# Design review: a nanobody against a TrmB family transcriptional regulator

The target is a TrmB family transcriptional regulator from Enterobacterales, or possibly one domain of it.

Target sequence: MLNQNDMTKDASVVLACLTRLNWWSAGHLAELISMSEARCQFILTQLAMAGLVEEDREVNKFRRC

Starting nanobody, numbered sequentially: QLQLVESGGGLVQAGGSMRLSCAASGSSSSYMMGWHRQAPGKQRELVAAIVNGVTFYDDSVKGRFTISRDNTKNTVYLQMNSLKVEDTAVYYCARTYLDEPPERYWGQGTQVTVSS

Co-folded model of the target and the binder:
């Protein structure tokens, strides 16, 4: 069962793996942390909307702001 | 040159506890440290990892296993409690540099056998 605390934990894991130097696809990051790609993509999108992650929409990749 | 050396494996009865250790030769670069396991006939799977102070676990071990790091000894630990027969596997320490694609380096592995 996912609740708000579980989403906050998953987001902190995603953020901990991101750097400002490297762009990550949702697929590679999901494999790295054993998360479904769909869930990882959702979290990355939410972090990007929150201004914590930058999205390069042409290549569908993400990095830390 | 990076070397990862696992220790602490062996035979334990179900319900028991065991602590694995992974000593790494020096580097202070940012990286993920993790424990993976491979049971006979199965693929190697992530068990627990720690990166920038954040820990995470496979659902099958949450509440039973704890990963920790001792930066003064450059050592990562896996405390395994309430062990089950299905935890039987070779456990590998891994260091993952956070590049795209990621670069991962493995230890030699240590056998953990849980008897019922």
């Amino acid at each position: 069962m996912l609740n708000q605390n579980d989403m906050t934990k998953d987001a902190s894991v995603v953020l901990a793996c991101l750097t400002r130097l490297n762009w990550w696809s949702a697929g590679h990051l999901a494999e790295l942390i054993s998360m479904s790609e769909a869930r990882c993509q959702f979290i990355l999108t939410q972090l990007a909307m929150a201004g914590l992650v930058e999205e390069d929409r042409e290549v569908n990749k993400f990095r830390r702001c | 040159q990076l070397q990862l050396v696992e220790s602490g494996g062996g035979l334990v009865q179900a319900g028991g506890s065991m602590r694995l250790s992974c000593a790494a030769s020096g580097s202070s670069s940012s990286y993920m440290m993790g424990w993976h396991r491979q049971a006979p006939g199965k693929q190697r799977e992530l068990v627990a990892a720690i990166v920038n102070g954040v820990t995470f676990y496979d659902d099958s071990v949450k509440g039973r296993f704890t990963i920790s790091r001792d930066n003064t000894k450059n050592t990562v630990y896996l405390q395994m409690n309430s062990l089950k027969v299905e935890d039987t596997a070779v456990y590998y320490c891994a260091r993952t540099y956070l590049d795209e694609p990621p670069e991962r380096y493995w230890g030699q592995g240590t056998q953990v056998t849980v008897s019922s």

All structures here are computer models, and every effect on binding is predicted from them rather than measured.

## Step 1: V51F and R104Y

With V51F in CDR2 and R104Y in CDR3, the nanobody greatly underperforms the starting design in silico. Val51 rests against the target's helical Ala16, while Arg104 only grazes target Leu32. The variant has no reliable pose. A phenyl ring may be too bulky beside the helix, though either mutation could be responsible. The starting design remains the baseline.

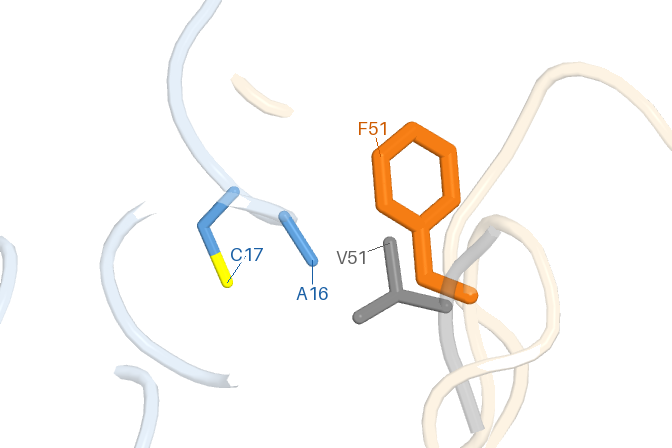
V51F beside target Ala16 and Cys17, with the old side chain gray, the new one orange and target residues blue. Dashes in these pictures mark polar contacts in a single prediction; the text goes by what most predictions agree on, which may be fewer bonds.

## Step 2: L98D and E100V

The CDR3 pair L98D and E100V underperforms by a wide margin and is dropped. Leu98 packs against target Cys17 and Trp24. Glu100 hydrogen-bonds to target Ser25 and His28 and forms a salt bridge with Lys61. No dependable complex emerges, plausibly because aspartate brings charge to a nonpolar patch, while valine's side chain cannot make glutamate's polar bonds.

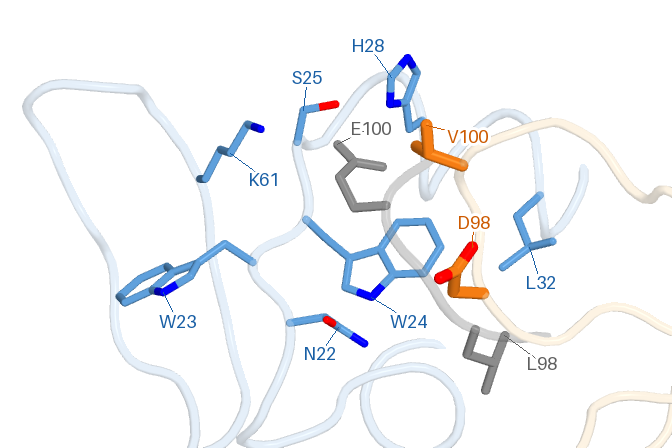
L98D and E100V overlaid on the earlier pose, near target Asn22, Trp24, Ser25, His28 and Lys61.

## Step 3: S28V and S30N

Together, S28V and S30N in CDR1 outperform the baseline in silico and are carried forward. Neither position makes lasting contact with the target, before or after. Binder Leu98 gains packing against target Leu32, which may reflect a shift in the loops, but the contacts offer no direct explanation.

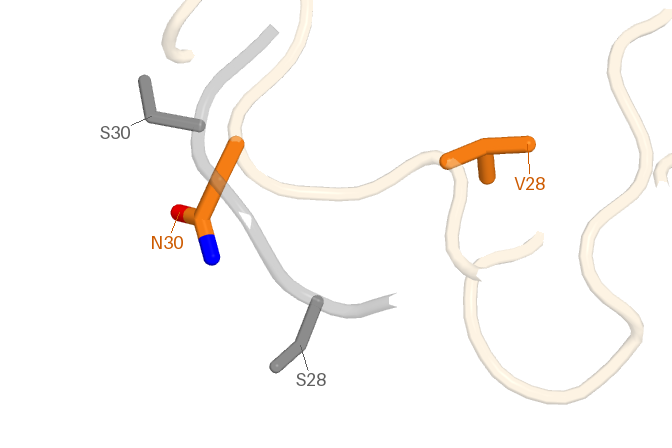
S28V and S30N, with no target residue near enough to draw.

## Step 4: L98N and P102E

L98N and P102E, both in CDR3, heavily underperform the new baseline and are discarded. Leu98 and Pro102 both lie against target Trp24 and Leu32, and Leu98 also reaches Cys17. The variant cannot be placed with confidence. Two polar replacements probably cover this hydrophobic surface poorly, although their separate effects are unknown.

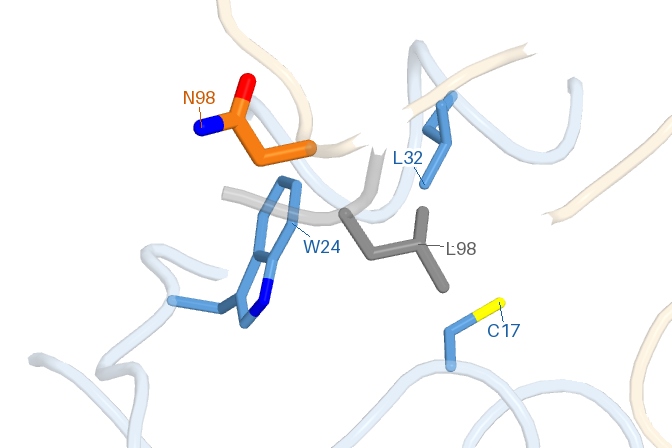
L98N overlaid on the earlier pose, with target Cys17, Trp24 and Leu32.

## Step 5: M32T and P102Y

Combining M32T in CDR1 with P102Y in CDR3 gives a design that underperforms badly, so the baseline stands. The binder's Met32 and Pro102 both meet the target's Leu32. Threonine may be too short to reach it, and tyrosine trades proline's backbone constraint for a large ring. Without a trustworthy pose, both explanations are tentative.

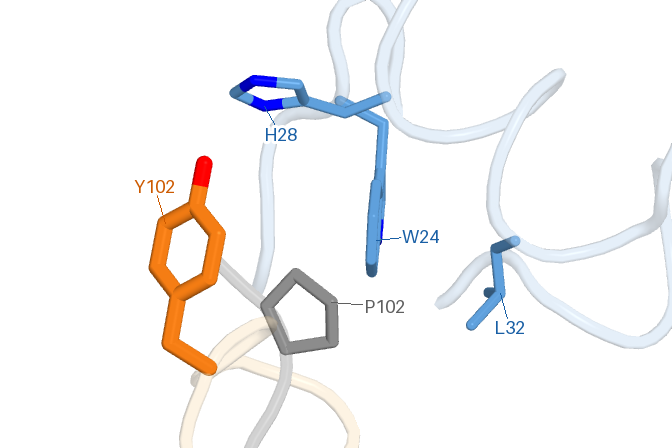
P102Y overlaid on the earlier pose, with target Trp24, His28 and Leu32.

## Step 6: F56V and R104W

F56V in CDR2 and R104W in CDR3 underperform sharply in silico and are not kept. Phe56 spans target Val13 and Ile33, two hydrophobic helix residues, whereas Arg104 is peripheral. The model finds no convincing arrangement for the variant. Valine may lack the reach needed at position 56, but the bulky tryptophan could also interfere.

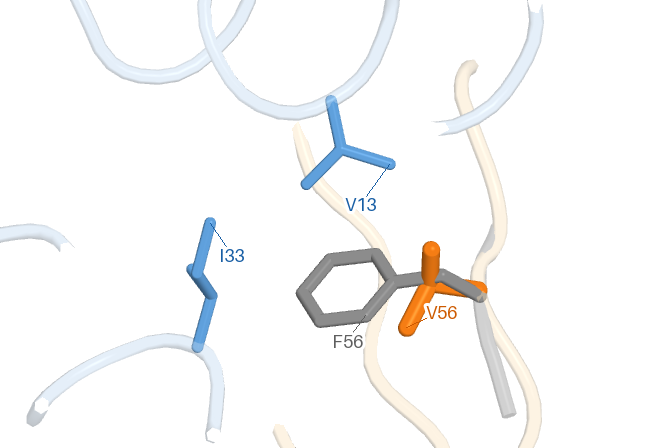
F56V beside target Val13 and Ile33.

## Step 7: F56Q and E100R

The design carrying F56Q and E100R also underperforms by a large margin and is set aside. Glutamine offers target Val13 and Ile33 less nonpolar surface than Phe56 does. Arginine reverses the charge of Glu100, which in this baseline lies against target Trp23, Trp24 and His28 and hydrogen-bonds to Ser25 and His28. The new pose is too uncertain to show which change matters.

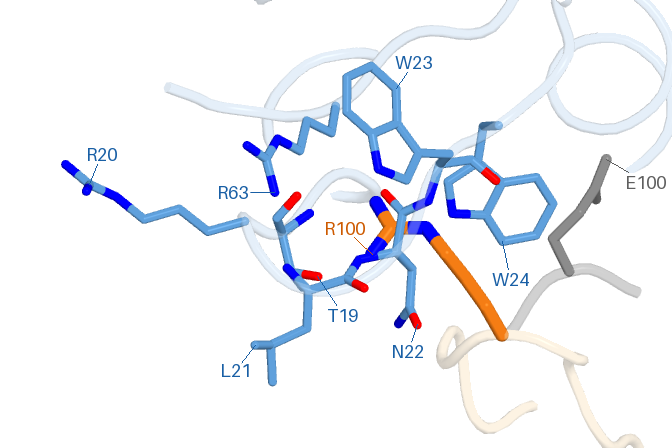
E100R overlaid on the earlier pose, near target Thr19 through Trp24 and Arg63.

## Step 8: T55E and F56Y

The neighboring CDR2 mutations T55E and F56Y strongly underperform in silico, leaving the baseline unchanged. The backbone of Thr55 hydrogen-bonds to target Lys9, but Glu55 only brushes Lys9 and Val13, forming no salt bridge despite its charge. Tyr56 keeps target Val13 and loses Ile33.

Elsewhere, binder Val54 gains contact with target Ser12, while Glu100 loses its packing against target Trp24 and its bond to Ser25. Changes in two loops suggest that the whole nanobody sits differently.

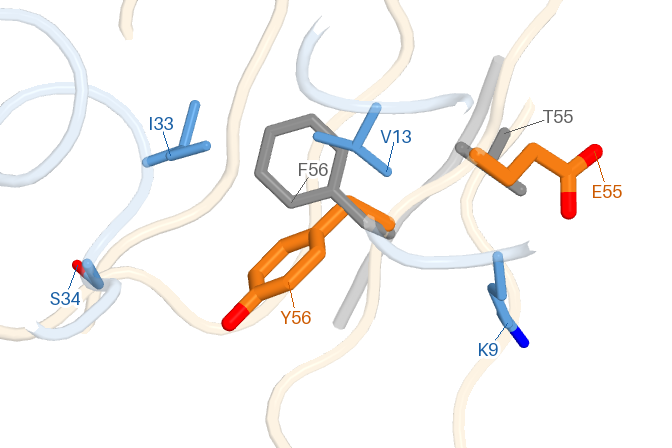
T55E and F56Y with target Lys9, Val13, Ile33 and Ser34.

## Step 9: V51I and T96I

Two isoleucine mutations, V51I in CDR2 and T96I in CDR3, greatly underperform and are dropped. Val51 contacts target Ala16, and Thr96 contacts target Leu32. Each side chain grows only modestly, yet no reliable complex is predicted. Space may be tight at position 51, or the hydroxyl of Thr96 may matter.

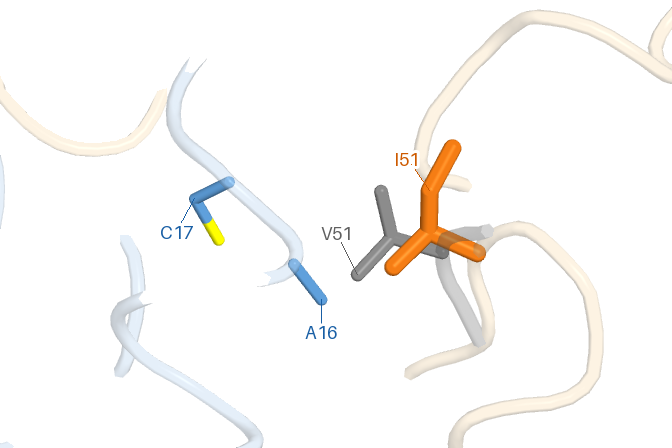
V51I overlaid on the earlier pose, with target Ala16 and Cys17.

## Step 10: N30S and T96V

Pairing the reversion N30S with T96V makes the design underperform severely, and neither is retained. Asn30 has no stable target contact, and valine is nearly the same shape as the threonine that meets target Leu32. The contacts therefore do not explain why the pose becomes uncertain. Either polar side chain might help shape its own loop.

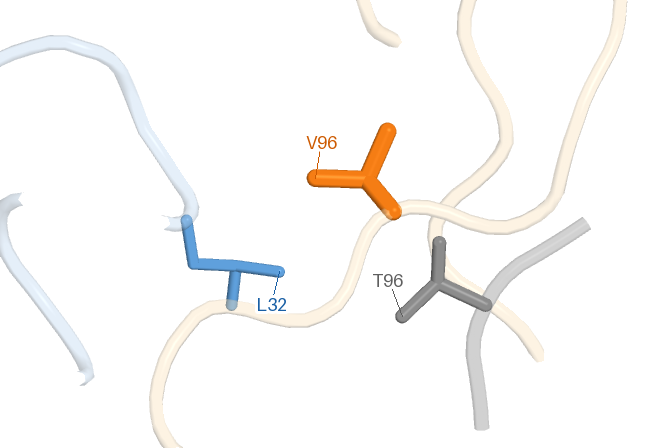
T96V overlaid on the earlier pose, with target Leu32.

## Step 11: M32F and F56K

M32F in CDR1 with F56K in CDR2 outperforms in silico and becomes the baseline. Where Met32 meets only target Leu32, Phe32 reaches Cys17, Leu32 and Ile33. Lys56 preserves the packing against target Val13 and Ile33, presumably through its long hydrocarbon stem, so a ring is not essential there in this design.

Binder Val51 gains target Cys17 and Val54 gains target Ser12, while Leu98 and Pro102 release target Leu32. Fuller coverage of the hydrophobic helix surface by Phe32 is a plausible contribution, but this step does not separate the two mutations.

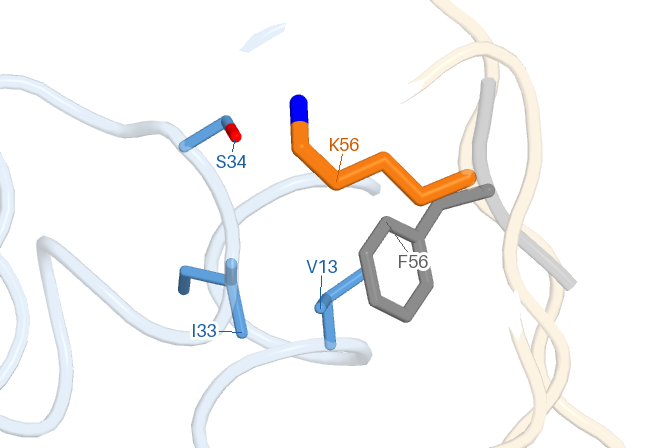
F56K with target Val13, Ile33 and Ser34.

## Step 12: F32W and V51P

Against this baseline, F32W and V51P underperform by a wide margin and are rejected. Phe32 and Val51 both touch target Cys17, so the mutations alter the same patch, and the variant has no credible pose. Tryptophan may overfill the space, while proline removes a backbone hydrogen-bond donor and could distort CDR2.

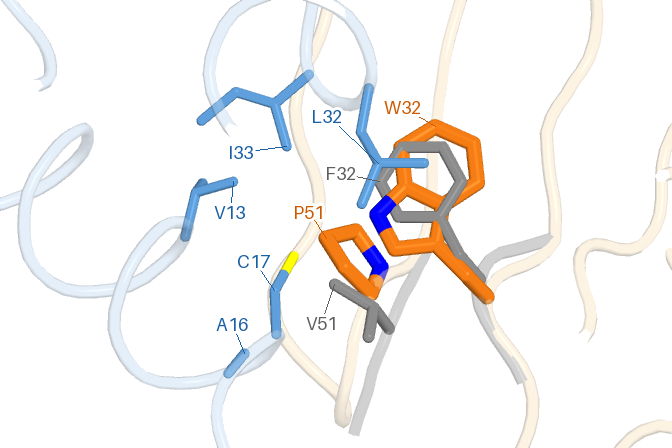
F32W and V51P overlaid on the earlier pose, with target Val13, Ala16, Cys17, Leu32 and Ile33.

## Step 13: D99Y and R104E

D99Y and R104E in CDR3 heavily underperform in silico and go no further. Asp99 only skims target Asn22 and Trp24, as Arg104 does target Leu32. Such light contacts do not account for the lack of a settled pose. An effect on the loop's conformation or charge pattern is possible.

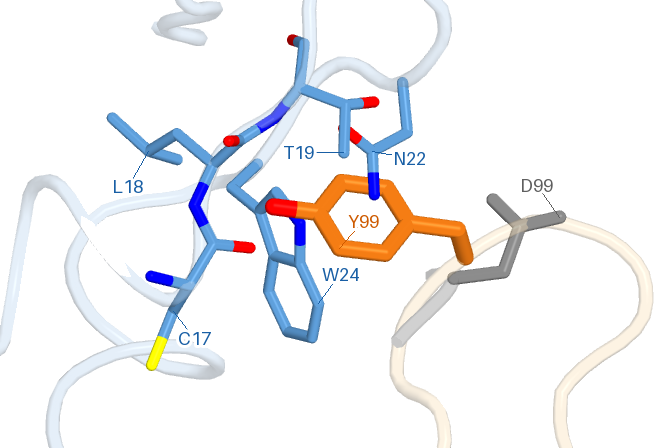
D99Y overlaid on the earlier pose, with target Cys17, Leu18, Thr19, Asn22 and Trp24.

## Step 14: E100R and P102D

With E100R and P102D in CDR3, the design outperforms the baseline in silico and replaces it. Before the change, Glu100 and Pro102 lie against target Trp24, and Glu100 hydrogen-bonds to target Ser25 and His28. Neither Arg100 nor Asp102 holds a persistent target contact.

The new interactions lie elsewhere: Asp99 packs against and hydrogen-bonds to target Thr19, and Lys56 bonds to the backbone of target Ile33. Meanwhile, Val51 loses target Cys17, and Leu98 loses target Asn22 and Trp24. The benefit seems indirect, perhaps from a rearranged CDR3. E100R also appears in the underperforming step 7, a reminder that a pair's outcome need not apply to each member.

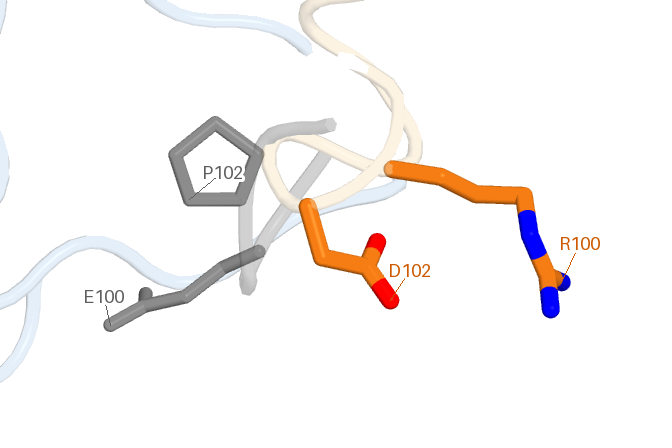
E100R and P102D, with the old binder overlaid on the new pose and no target residue near enough to draw.

## Step 15: F32K and L98V

F32K in CDR1 and L98V in CDR3 underperform drastically, and the baseline holds. Phe32 covers target Cys17, Leu32 and Ile33, and Leu98 also leans on Cys17. No well-defined complex is predicted. Lysine would probably bury a charge in this nonpolar patch, and the shorter valine may fall short of Cys17.

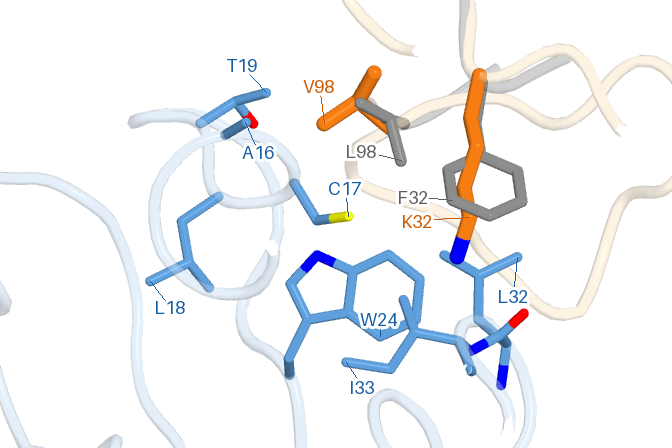
F32K and L98V overlaid on the earlier pose, near target Cys17, Trp24, Leu32 and Ile33.

## Step 16: F32M and R104K

The reversion F32M, together with R104K, greatly underperforms in silico and is not adopted. Met32 retains target Leu32 and Ile33 but loses Cys17, and binder Asn52 loses its hydrogen bond to the backbone of target Ala16. Lys104 grazes target Leu32 just as arginine does. The contacts point toward the missing ring, although R104K cannot be ruled out.

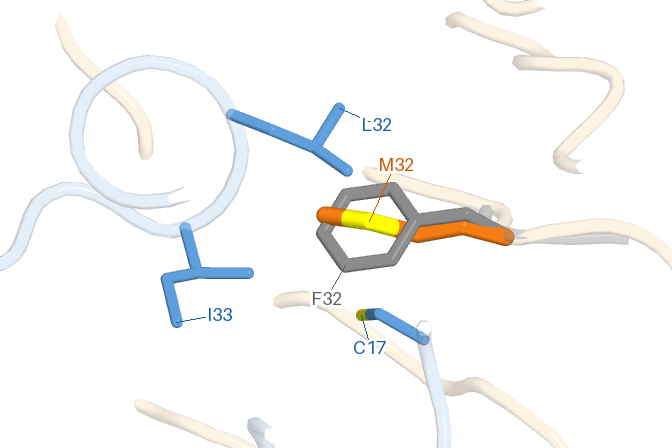
F32M with target Cys17, Leu32 and Ile33.

## The resulting design

The best design comes from step 14 and carries S28V, S30N, M32F, F56K, E100R and P102D. It far outperforms the starting nanobody in silico, and its interface is predicted with confidence.

Final sequence: QLQLVESGGGLVQAGGSMRLSCAASGSVSNYFMGWHRQAPGKQRELVAAIVNGVTKYDDSVKGRFTISRDNTKNTVYLQMNSLKVEDTAVYYCARTYLDRPDERYWGQGTQVTVSS

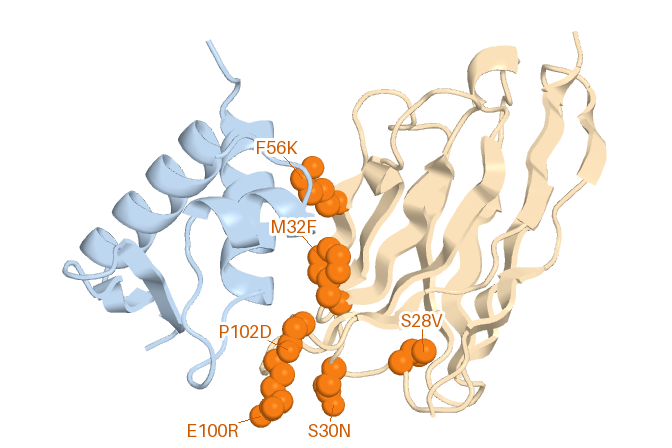
The whole final complex, with the target pale blue, the binder pale orange and side chains that differ from the start as orange spheres.

## What this target wants from a binder

The predictions favor close nonpolar coverage of the target's helical Val13, Ala16, Cys17, Leu32 and Ile33. Phenylalanine is the favored residue at binder position 32. Around it, compact Val51 and Val54 meet target Ala16, Thr96 meets Leu32, Leu98 meets Cys17, and framework Leu46 meets Ile33 and Ser34. Binder position 56 appears to need enough hydrocarbon reach to span target Val13 and Ile33, which phenylalanine and lysine both provide.

The favored model borders this patch with hydrogen bonds from binder to target: Asn52 to the Ala16 backbone, Thr55 to Lys9, Lys56 to the Ile33 backbone, and Asp99 to Thr19. Binder Pro101 covers target Asn22, Trp24 and His28, while binder positions 28, 30, 100 and 102 need no steady contact and may act through loop shape.

The predictions discourage replacing the binder's Phe32, enlarging Val51 or making it proline, shortening Leu98 or making it polar, and exchanging Thr96 for a purely hydrophobic residue. They also weigh against Glu55, Tyr99, the tested replacements of Arg104, and valine, glutamine or tyrosine at position 56. Each of these cautions rests on paired mutations, so the effect of any one alone remains an inference.